# Design review: a minibinder for Commensalibacter prolyl aminopeptidase

The binder covers a varied surface of this target, annotated as a Commensalibacter prolyl aminopeptidase: an aromatic patch around two helices, a stretch of charged strands, and a hairpin where hydrophobic side chains sit beside aspartates.

Target sequence: MIIEKVTRDKIGDLQQVARKSFFDTFVEFNTQEDMNAYLQNNLSVEQLTKELMHPQSDFFIVKYDQDYVGYIKLNYGTAQNEFQEDNALEIERLYVLQQYHRKQIGQSLFNYALEIAHKKSVDYVWLGVWEKNLKAISFYQKNGLTAFDKHEFILGKDIQTDILMRKYITISSE

Starting binder, 70 residues: DEEPFWIVSSGAEGRSERAFRLIMRIKRRIREGDPDAREEMAEVAADMQKKPDQFTPAFVDFLRERGLIQ

A model of the two together, with the target as the first chain:
Amino acid sequence: MIIEKVTRDKIGDLQQVARKSFFDTFVEFNTQEDMNAYLQNNLSVEQLTKELMHPQSDFFIVKYDQDYVGYIKLNYGTAQNEFQEDNALEIERLYVLQQYHRKQIGQSLFNYALEIAHKKSVDYVWLGVWEKNLKAISFYQKNGLTAFDKHEFILGKDIQTDILMRKYITISSE
Amino acid sequence: DEEPFWIVSSGAEGRSERAFRLIMRIKRRIREGDPDAREEMAEVAADMQKKPDQFTPAFVDFLRERGLIQ
């Protein structure tokens, strides 16, 4: 398995994986018009190119056998969605295609993010995860992240809570 | 030992994706004749209108194109 940094010439491959990841987890596809409108604005080549060109964001894509099967988006500095003044690394996205689960691909992507965090000498790695995504929370806890905050937002009768989790990076360069 | 990585971060991107999924679920309930679903859609739209900066600019554009916010 190979993890590589996404460059502009790989935007098509990134888009394909990102869209498939979205479709794999989305079972309410009965409204094609709304889905098409969403995709024209989200996960478009234009949108992904804007995100890729941010100097403090990076995408990495993983190839397993002959297929691109997952990706990760990392943010630093002012690209972080919160704590922009902190020397930290945000894992904004981590996706593995459902067909390729149980092959340690998600663990490999996460370990790659930690290697980057060590190389950049950041103070901590952090992410937000939906409180109902118990499997993802368990995975991050197993990898040394602990909850430290939460955010609620309300949409009608739906209250959505994100759990913020972080892992402090121990410097051992001496 | 399962690695189900479907959910994005808590940032504007994650909020936008979950809002979209909620909208699609409510639209399905409307098609299925749920008597409460139209009122719930109106409540969701009103909440999104109050704080559009909680979402990505791309998702705000989508909401405006679909007439869900102004």
């Amino acid at each position: 398995m190979i993890i590589e940094k996404v460059t502009r010439d790989k935007i098509g491959d990134l888009q394909q994986v990102a869209r498939k990841s979205f479709f794999d987890t989305f079972v309410e596809f009965n409204t094609q018009e709304d889905m098409n409108a969403y995709l024209q604005n989200n996960l478009s080549v234009e949108q992904l190119t804007k995100e890729l060109m941010h100097p403090q964001s990076d995408f990495f894509i993983v190839k397993y056998d002959q297929d691109y099967v997952g990706y990760i988006k990392l943010n630093y500095g002012t690209a972080q969605n919160e704590f922009q003044e902190d020397n930290a690394l945000e894992i904004e996205r981590l996706y593995v295609l459902q067909q390729y689960h149980r092959k340690q691909i998600g663990q490999s992507l996460f370990n790659y993010a930690l290697e980057i965090a060590h190389k950049k000498s950041v103070d901590y790695v952090w992410l937000g995860v939906w409180e109902k995504n118990l499997k993802a929370i368990s995975f991050y806890q197993k990898n040394g992240l602990t909850a430290f905050d939460k955010h609620e937002f309300i949409l009608g009768k739906d209250i959505q809570t994100d759990i913020l989790m972080r892992k402090y990076i121990t410097i051992s360069s001496e | 030992d399962e690695e189900p990585f479907w959910i994005v971060s808590s940032g504007a991107e994650g909020r936008s994706e979950r809002a979209f999924r909620l909208i699609m679920r409510i639209k399905r309930r409307i098609r299925e004749g749920d008597p409460d679903a139209r009122e719930e859609m109106a409540e969701v739209a009103a909440d999104m209108q109050k704080k559009p900066d909680q979402f990505t600019p791309a998702f705000v554009d989508f909401l405006r194109e679909r007439g869900l916010i102004q």

The binder's helix 1 lies between the target's aromatic patch (F22, F26, Y38) and its hairpin (F153 to D162). Helix 2 meets the hairpin, helix 3 sits near target Y38 and N41, and an N-terminal loop reaches across the strands. All structures here are modeled, and all binding outcomes are predictions rather than measurements.

## V8E+S9L+E65D

The way I see it, V8E+S9L+E65D is a predicted loss for binding against the start. In the binder's loop, position 8 moves from target R93 to W130, while L9 takes up the R93 contact. On helix 3, the shorter D65 drops the hydrogen bond to target N41. No single cause stands out.

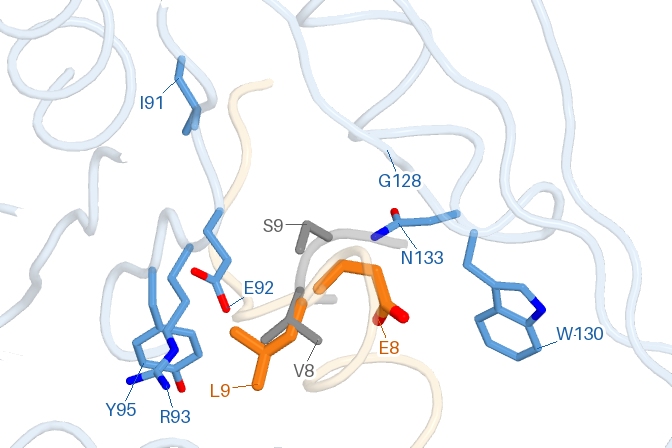
V8E and S9L, with old side chains gray and new ones orange, near target E92, R93 and W130 in blue. Here and below, any dashes link polar atoms that lie close in one sampled model; only those that persist from model to model count as bonds in the text.

## P4F+E13Q+F62Y

P4F+E13Q+F62Y is predicted to be a better binder and becomes the running best. On helix 1, Q13 replaces a salt bridge to target R93 with a hydrogen bond, plausibly relieving repulsion from target E51 and E92. Loop position 4 leaves target K135 for T25 and a backbone hydrogen bond to N133. Binder Y62 still rests against target A37 and Y38. The credit cannot be divided.

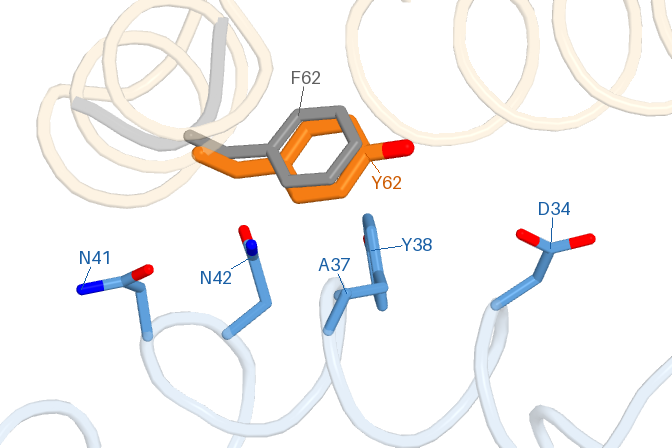
F62Y beside target A37, Y38 and N41.

## F4L+I7V+M24I

The F4L+I7V+M24I variant is expected to bind on par with the running best, which stays. Binder L4 loses target T25 and N133, but V7 still packs against target L94 and Y140, and I24 on helix 1 adds target N30 to D34. These hydrophobic swaps may offset one another.

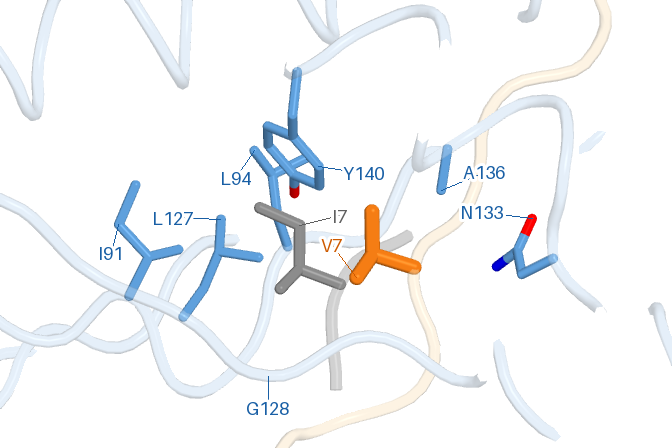
I7V near target L94 and Y140.

## R21F+E65Q

I read R21F+E65Q as a predicted loss for binding. On helix 1, F21 keeps target F26 and adds F22, but cannot form arginine's hydrogen bond to T25. Binder Q65 loses the bond to target N41. The added packing apparently fails to compensate in this combination.

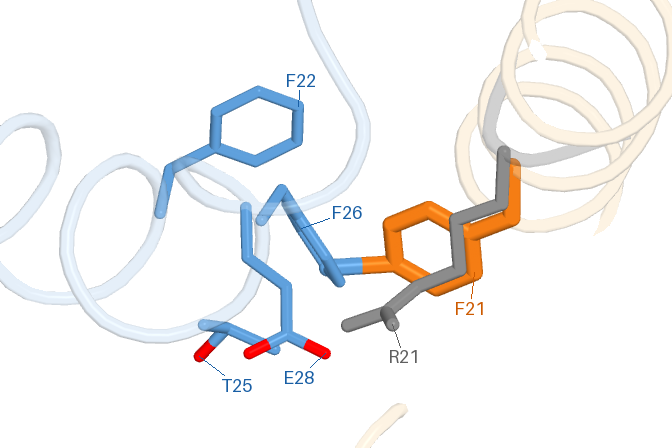
R21F among target F22, T25 and F26.

## E3D+A12L+F20E+K27Y

E3D+A12L+F20E+K27Y models as a far worse binder, with no reliable placement on the target. Previously, F20 on helix 1 nestled among target F22, F26, M35 and Y38, and binder K27 paired with target D34. Putting a charge in that hydrophobic pocket is a likely cause, perhaps compounded by removing the salt bridge.

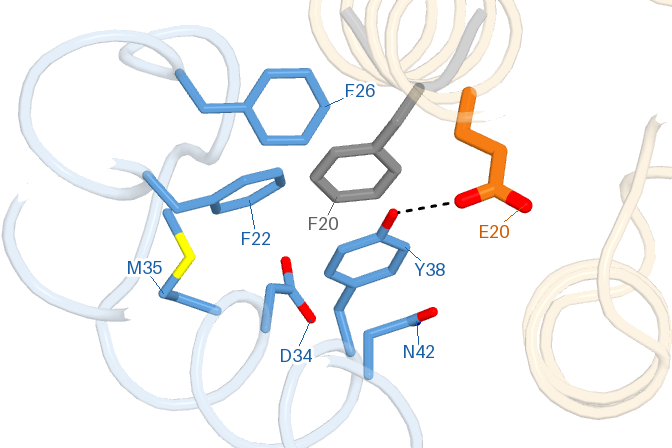
F20E with target F22, F26, M35 and Y38.

## F4S+R15E+R18K+D61L

The F4S+R15E+R18K+D61L variant is expected to bind far more weakly than the running best. Its position is too uncertain to assign new contacts. On helix 1, R15 had covered target F153, while R18 lay against target W130, hydrogen-bonded to Q160 and paired with D162. Lysine may not reproduce that network, and glutamate at 15 may repel the acidic hairpin.

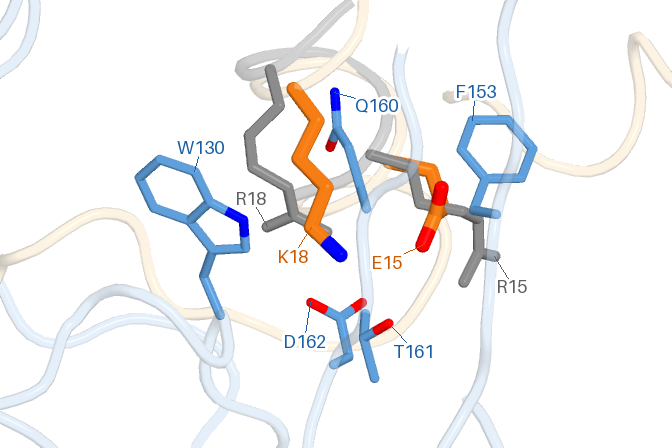
R18K and R15E, laid onto the earlier design's pose, near target W130, F153 and D162.

## S9N+V44Y+A58L

To my eye, S9N+V44Y+A58L is a large predicted loss. Binder N9 loosens from target E92, and L58 keeps alanine's partners. On helix 2, Y44 gains a hydrogen bond to target D158, yet binder R18 loses target Q160. Extra bulk may shift the fit along the hairpin.

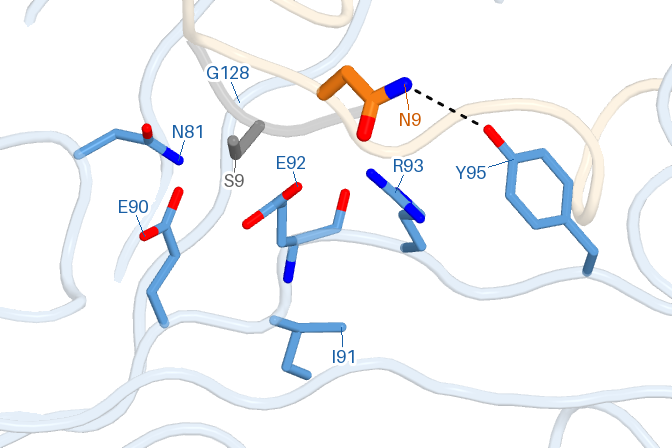
S9N near target E90, E92 and G128.

## V8E+Q13N+F59H

V8E+Q13N+F59H is computed to be a far worse binder. Binder E8 reaches target W130 but brings its negative charge close to D162. Binder N13 keeps the hydrogen bond to target R93 without the packing, and H59 on helix 3 loses target Y38 and a backbone bond to N42. Each could contribute.

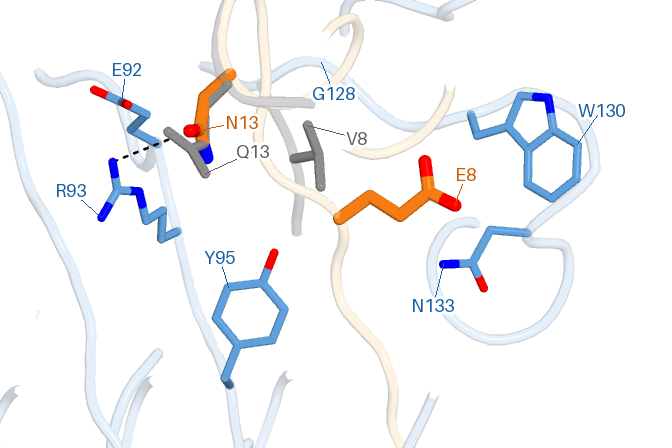
V8E and Q13N near target R93, Y95 and W130.

## E17D+R21Q

The E17D+R21Q variant is predicted to match the running best in binding and is not kept. On helix 1, D17 stays against target F22 and switches its hydrogen bonding from Y95 to Y38. Binder Q21 retains target F26 but loses the T25 bond, suggesting that bond is dispensable.

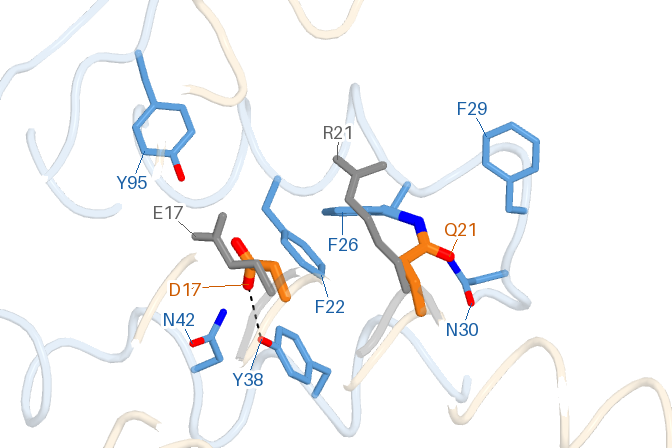
E17D and R21Q among target F22, F26, Y38 and Y95.

## R28E+A58I

As I see it, R28E+A58I is a loss for modeled binding. The binder's new E28, on helix 1, only grazes target N30. On helix 3, I58 meets the same target N41, N42 and Q47 as alanine, while binder E65 and R66 each lose a contact. The larger side chain may nudge that helix.

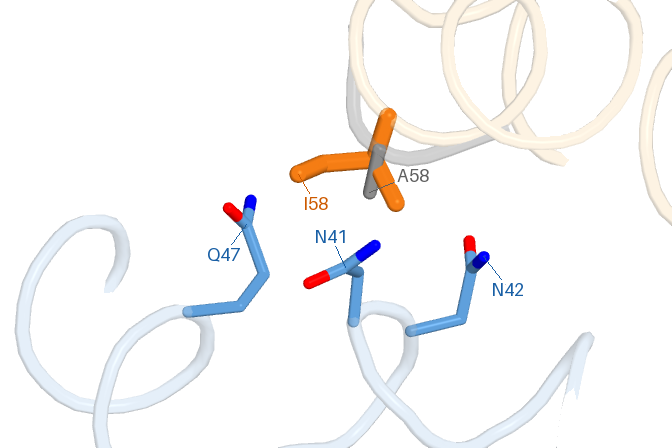
A58I against target N41, N42 and Q47.

## R25F+V44T+F55H

R25F+V44T+F55H comes out as a worse binder in prediction. On helix 1, F25 forfeits the salt bridge to target D158. The more polar binder residues T44 and H55 give up packing against target L155 and F153, respectively. All three loosen hairpin contacts, a plausible explanation.

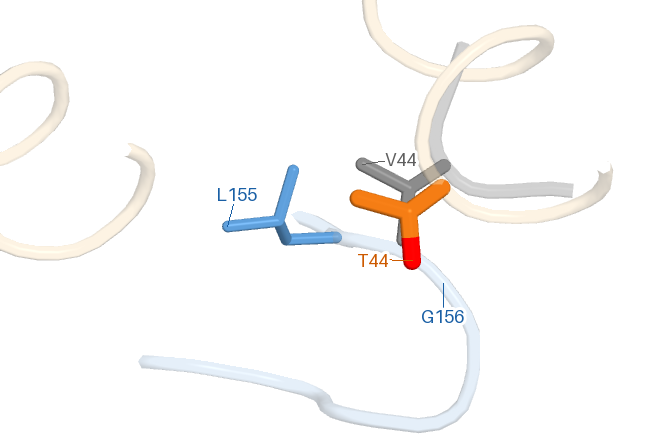
V44T beside target L155 and G156.

## R21F+P52A

The R21F+P52A variant is expected to bind more strongly than the running best and replaces it. Binder F21 keeps target F26 without the T25 bond, and binder F55 gains target L155. Position 52 makes no lasting target contact either way, though removing proline may relax helix 2. Since R21F lost ground alongside E65Q, it cannot take the credit alone.

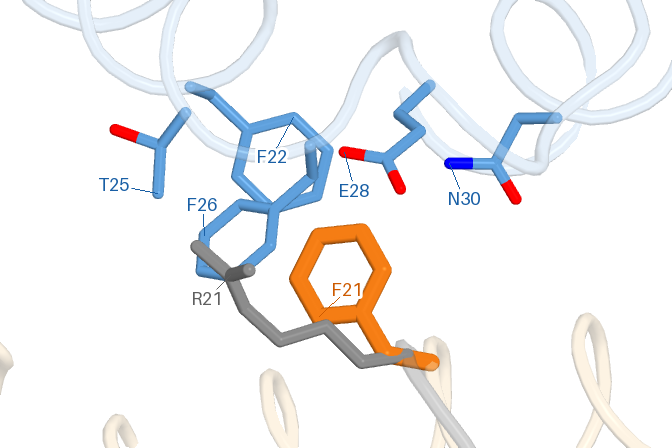
R21F near target F22, T25 and F26.

## E3I+R15Y+R18Q+Q54E

I take E3I+R15Y+R18Q+Q54E as a predicted loss for binding. Binder I3 finds target H101 and Y15 keeps target F153, from which binder E54 pulls away. Binder Q18 loses target W130 and exchanges the D162 salt bridge for a hydrogen bond, again suggesting that arginine suits this site.

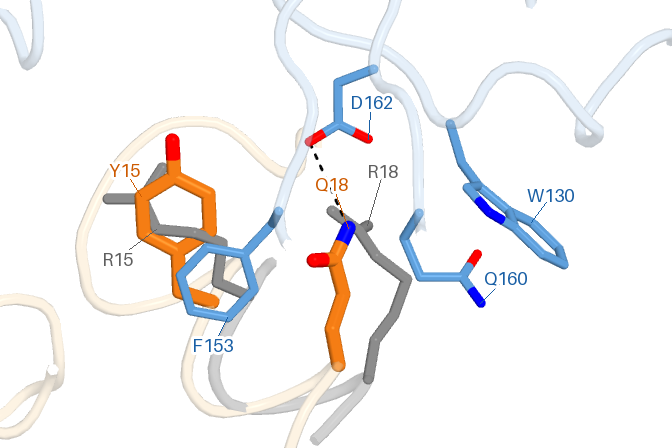
R18Q and R15Y with target W130, F153, Q160 and D162.

## V8D+R28F+R66I

V8D+R28F+R66I is predicted to be a neutral change and is not carried forward. Binder D8 only brushes the target, and F28 rests on target F29 as arginine did. Binder I66 gives up a salt bridge to target D34, perhaps offset by new contacts from binder R25 and R31 to target F29.

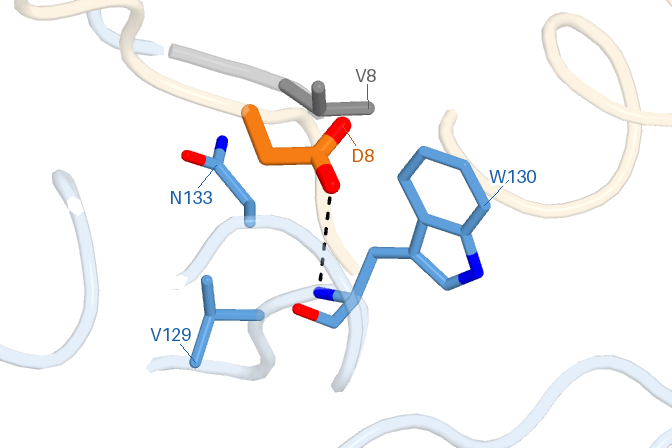
V8D near target V129, W130 and N133.

## Q13W+R15L+F55W

The Q13W+R15L+F55W variant is expected to bind more weakly than the running best. Binder W13 adds packing against target N42 and L43 but loses the R93 hydrogen bond. Binder L15 and W55 keep their hairpin partners. Bulk may be a poor substitute for the polar contact at 13.

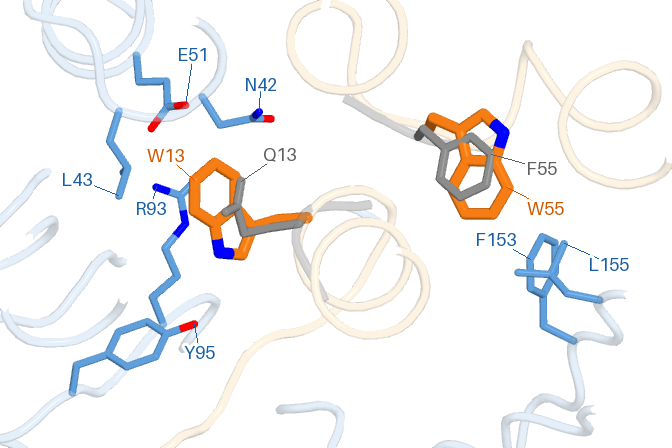
Q13W and F55W with target L43, R93, F153 and L155.

## I7P+R31A+E65Q+R66Q

The way I see it, I7P+R31A+E65Q+R66Q is a predicted gain for binding, and it becomes the running best. Binder P7 touches the target as lightly as isoleucine did, A31 makes no lasting contact, and Q65 and Q66 drop bonds to target N41 and D34. Binder Q13 gains a hydrogen bond to target Q47. The contacts hardly explain the improvement, though proline may stiffen the loop.

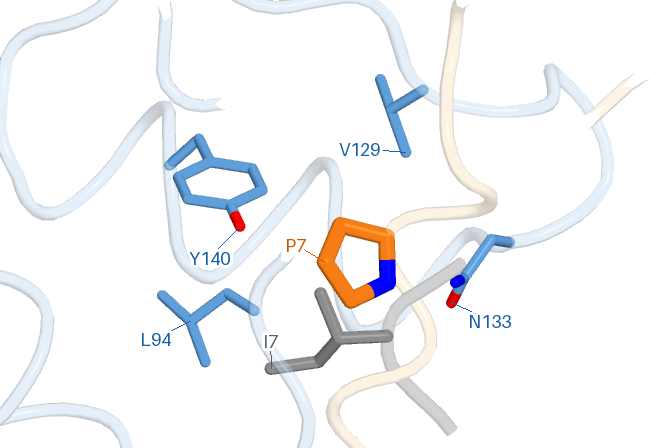
I7P near target L94, N133 and Y140.

## E17D+E43G+F55E

E17D+E43G+F55E models as a far worse binder. On helix 2, G43 loses the salt bridge to target K157, and in the following loop E55 abandons target F153 and L155. Binder D17 again switches from target Y95 to Y38. That switch was tolerated alongside R21Q, so the hairpin losses are the likelier cause.

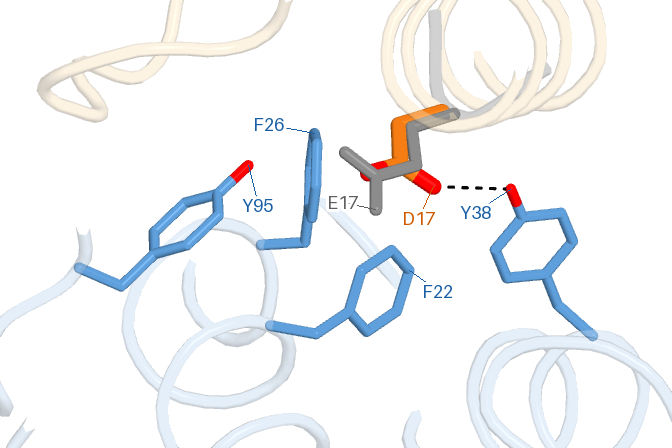
E17D among target F22, F26, Y38 and Y95.

## What this target wants

The best design carries P4F+E13Q+F62Y, R21F+P52A and I7P+R31A+E65Q+R66Q. Its interface is confidently modeled, and its predicted binding is far better than the start's.

Final binder: DEEFFWPVSSGAQGRSERAFFLIMRIKRRIAEGDPDAREEMAEVAADMQKKADQFTPAFVDYLRQQGLIQ

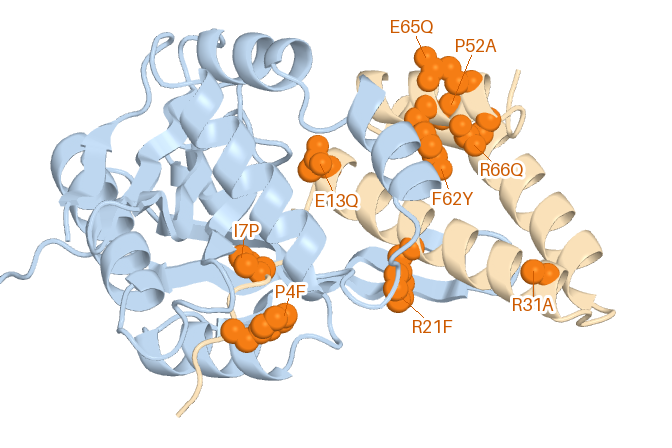
The final complex, with the target pale blue, the binder pale orange and side chains that differ from the start as orange spheres.

Because mutations always came in groups, preferences at single positions are inferences. On helix 1, the predictions favor aromatic F20 in the target's F22/M35/Y38 pocket, arginine at 18 against target W130 and D162, and neutral, polar Q13 beside target R93. Along the hairpin, they favor hydrophobic V44 and F55 over target L155, binder R15 and F55 on target F153, and salt bridges from binder R25 and E43 to target D158 and K157. On helix 3, they favor a small A58 and aromatics at 59 and 62 against target Y38.

Binder positions 7, 21, 24, 31 and 66 appear more accommodating. The predictions disfavor acids at binder 15, 20 and 55, glutamate at 8, and extra bulk at 9, 44 and 58, even where a larger side chain adds contacts.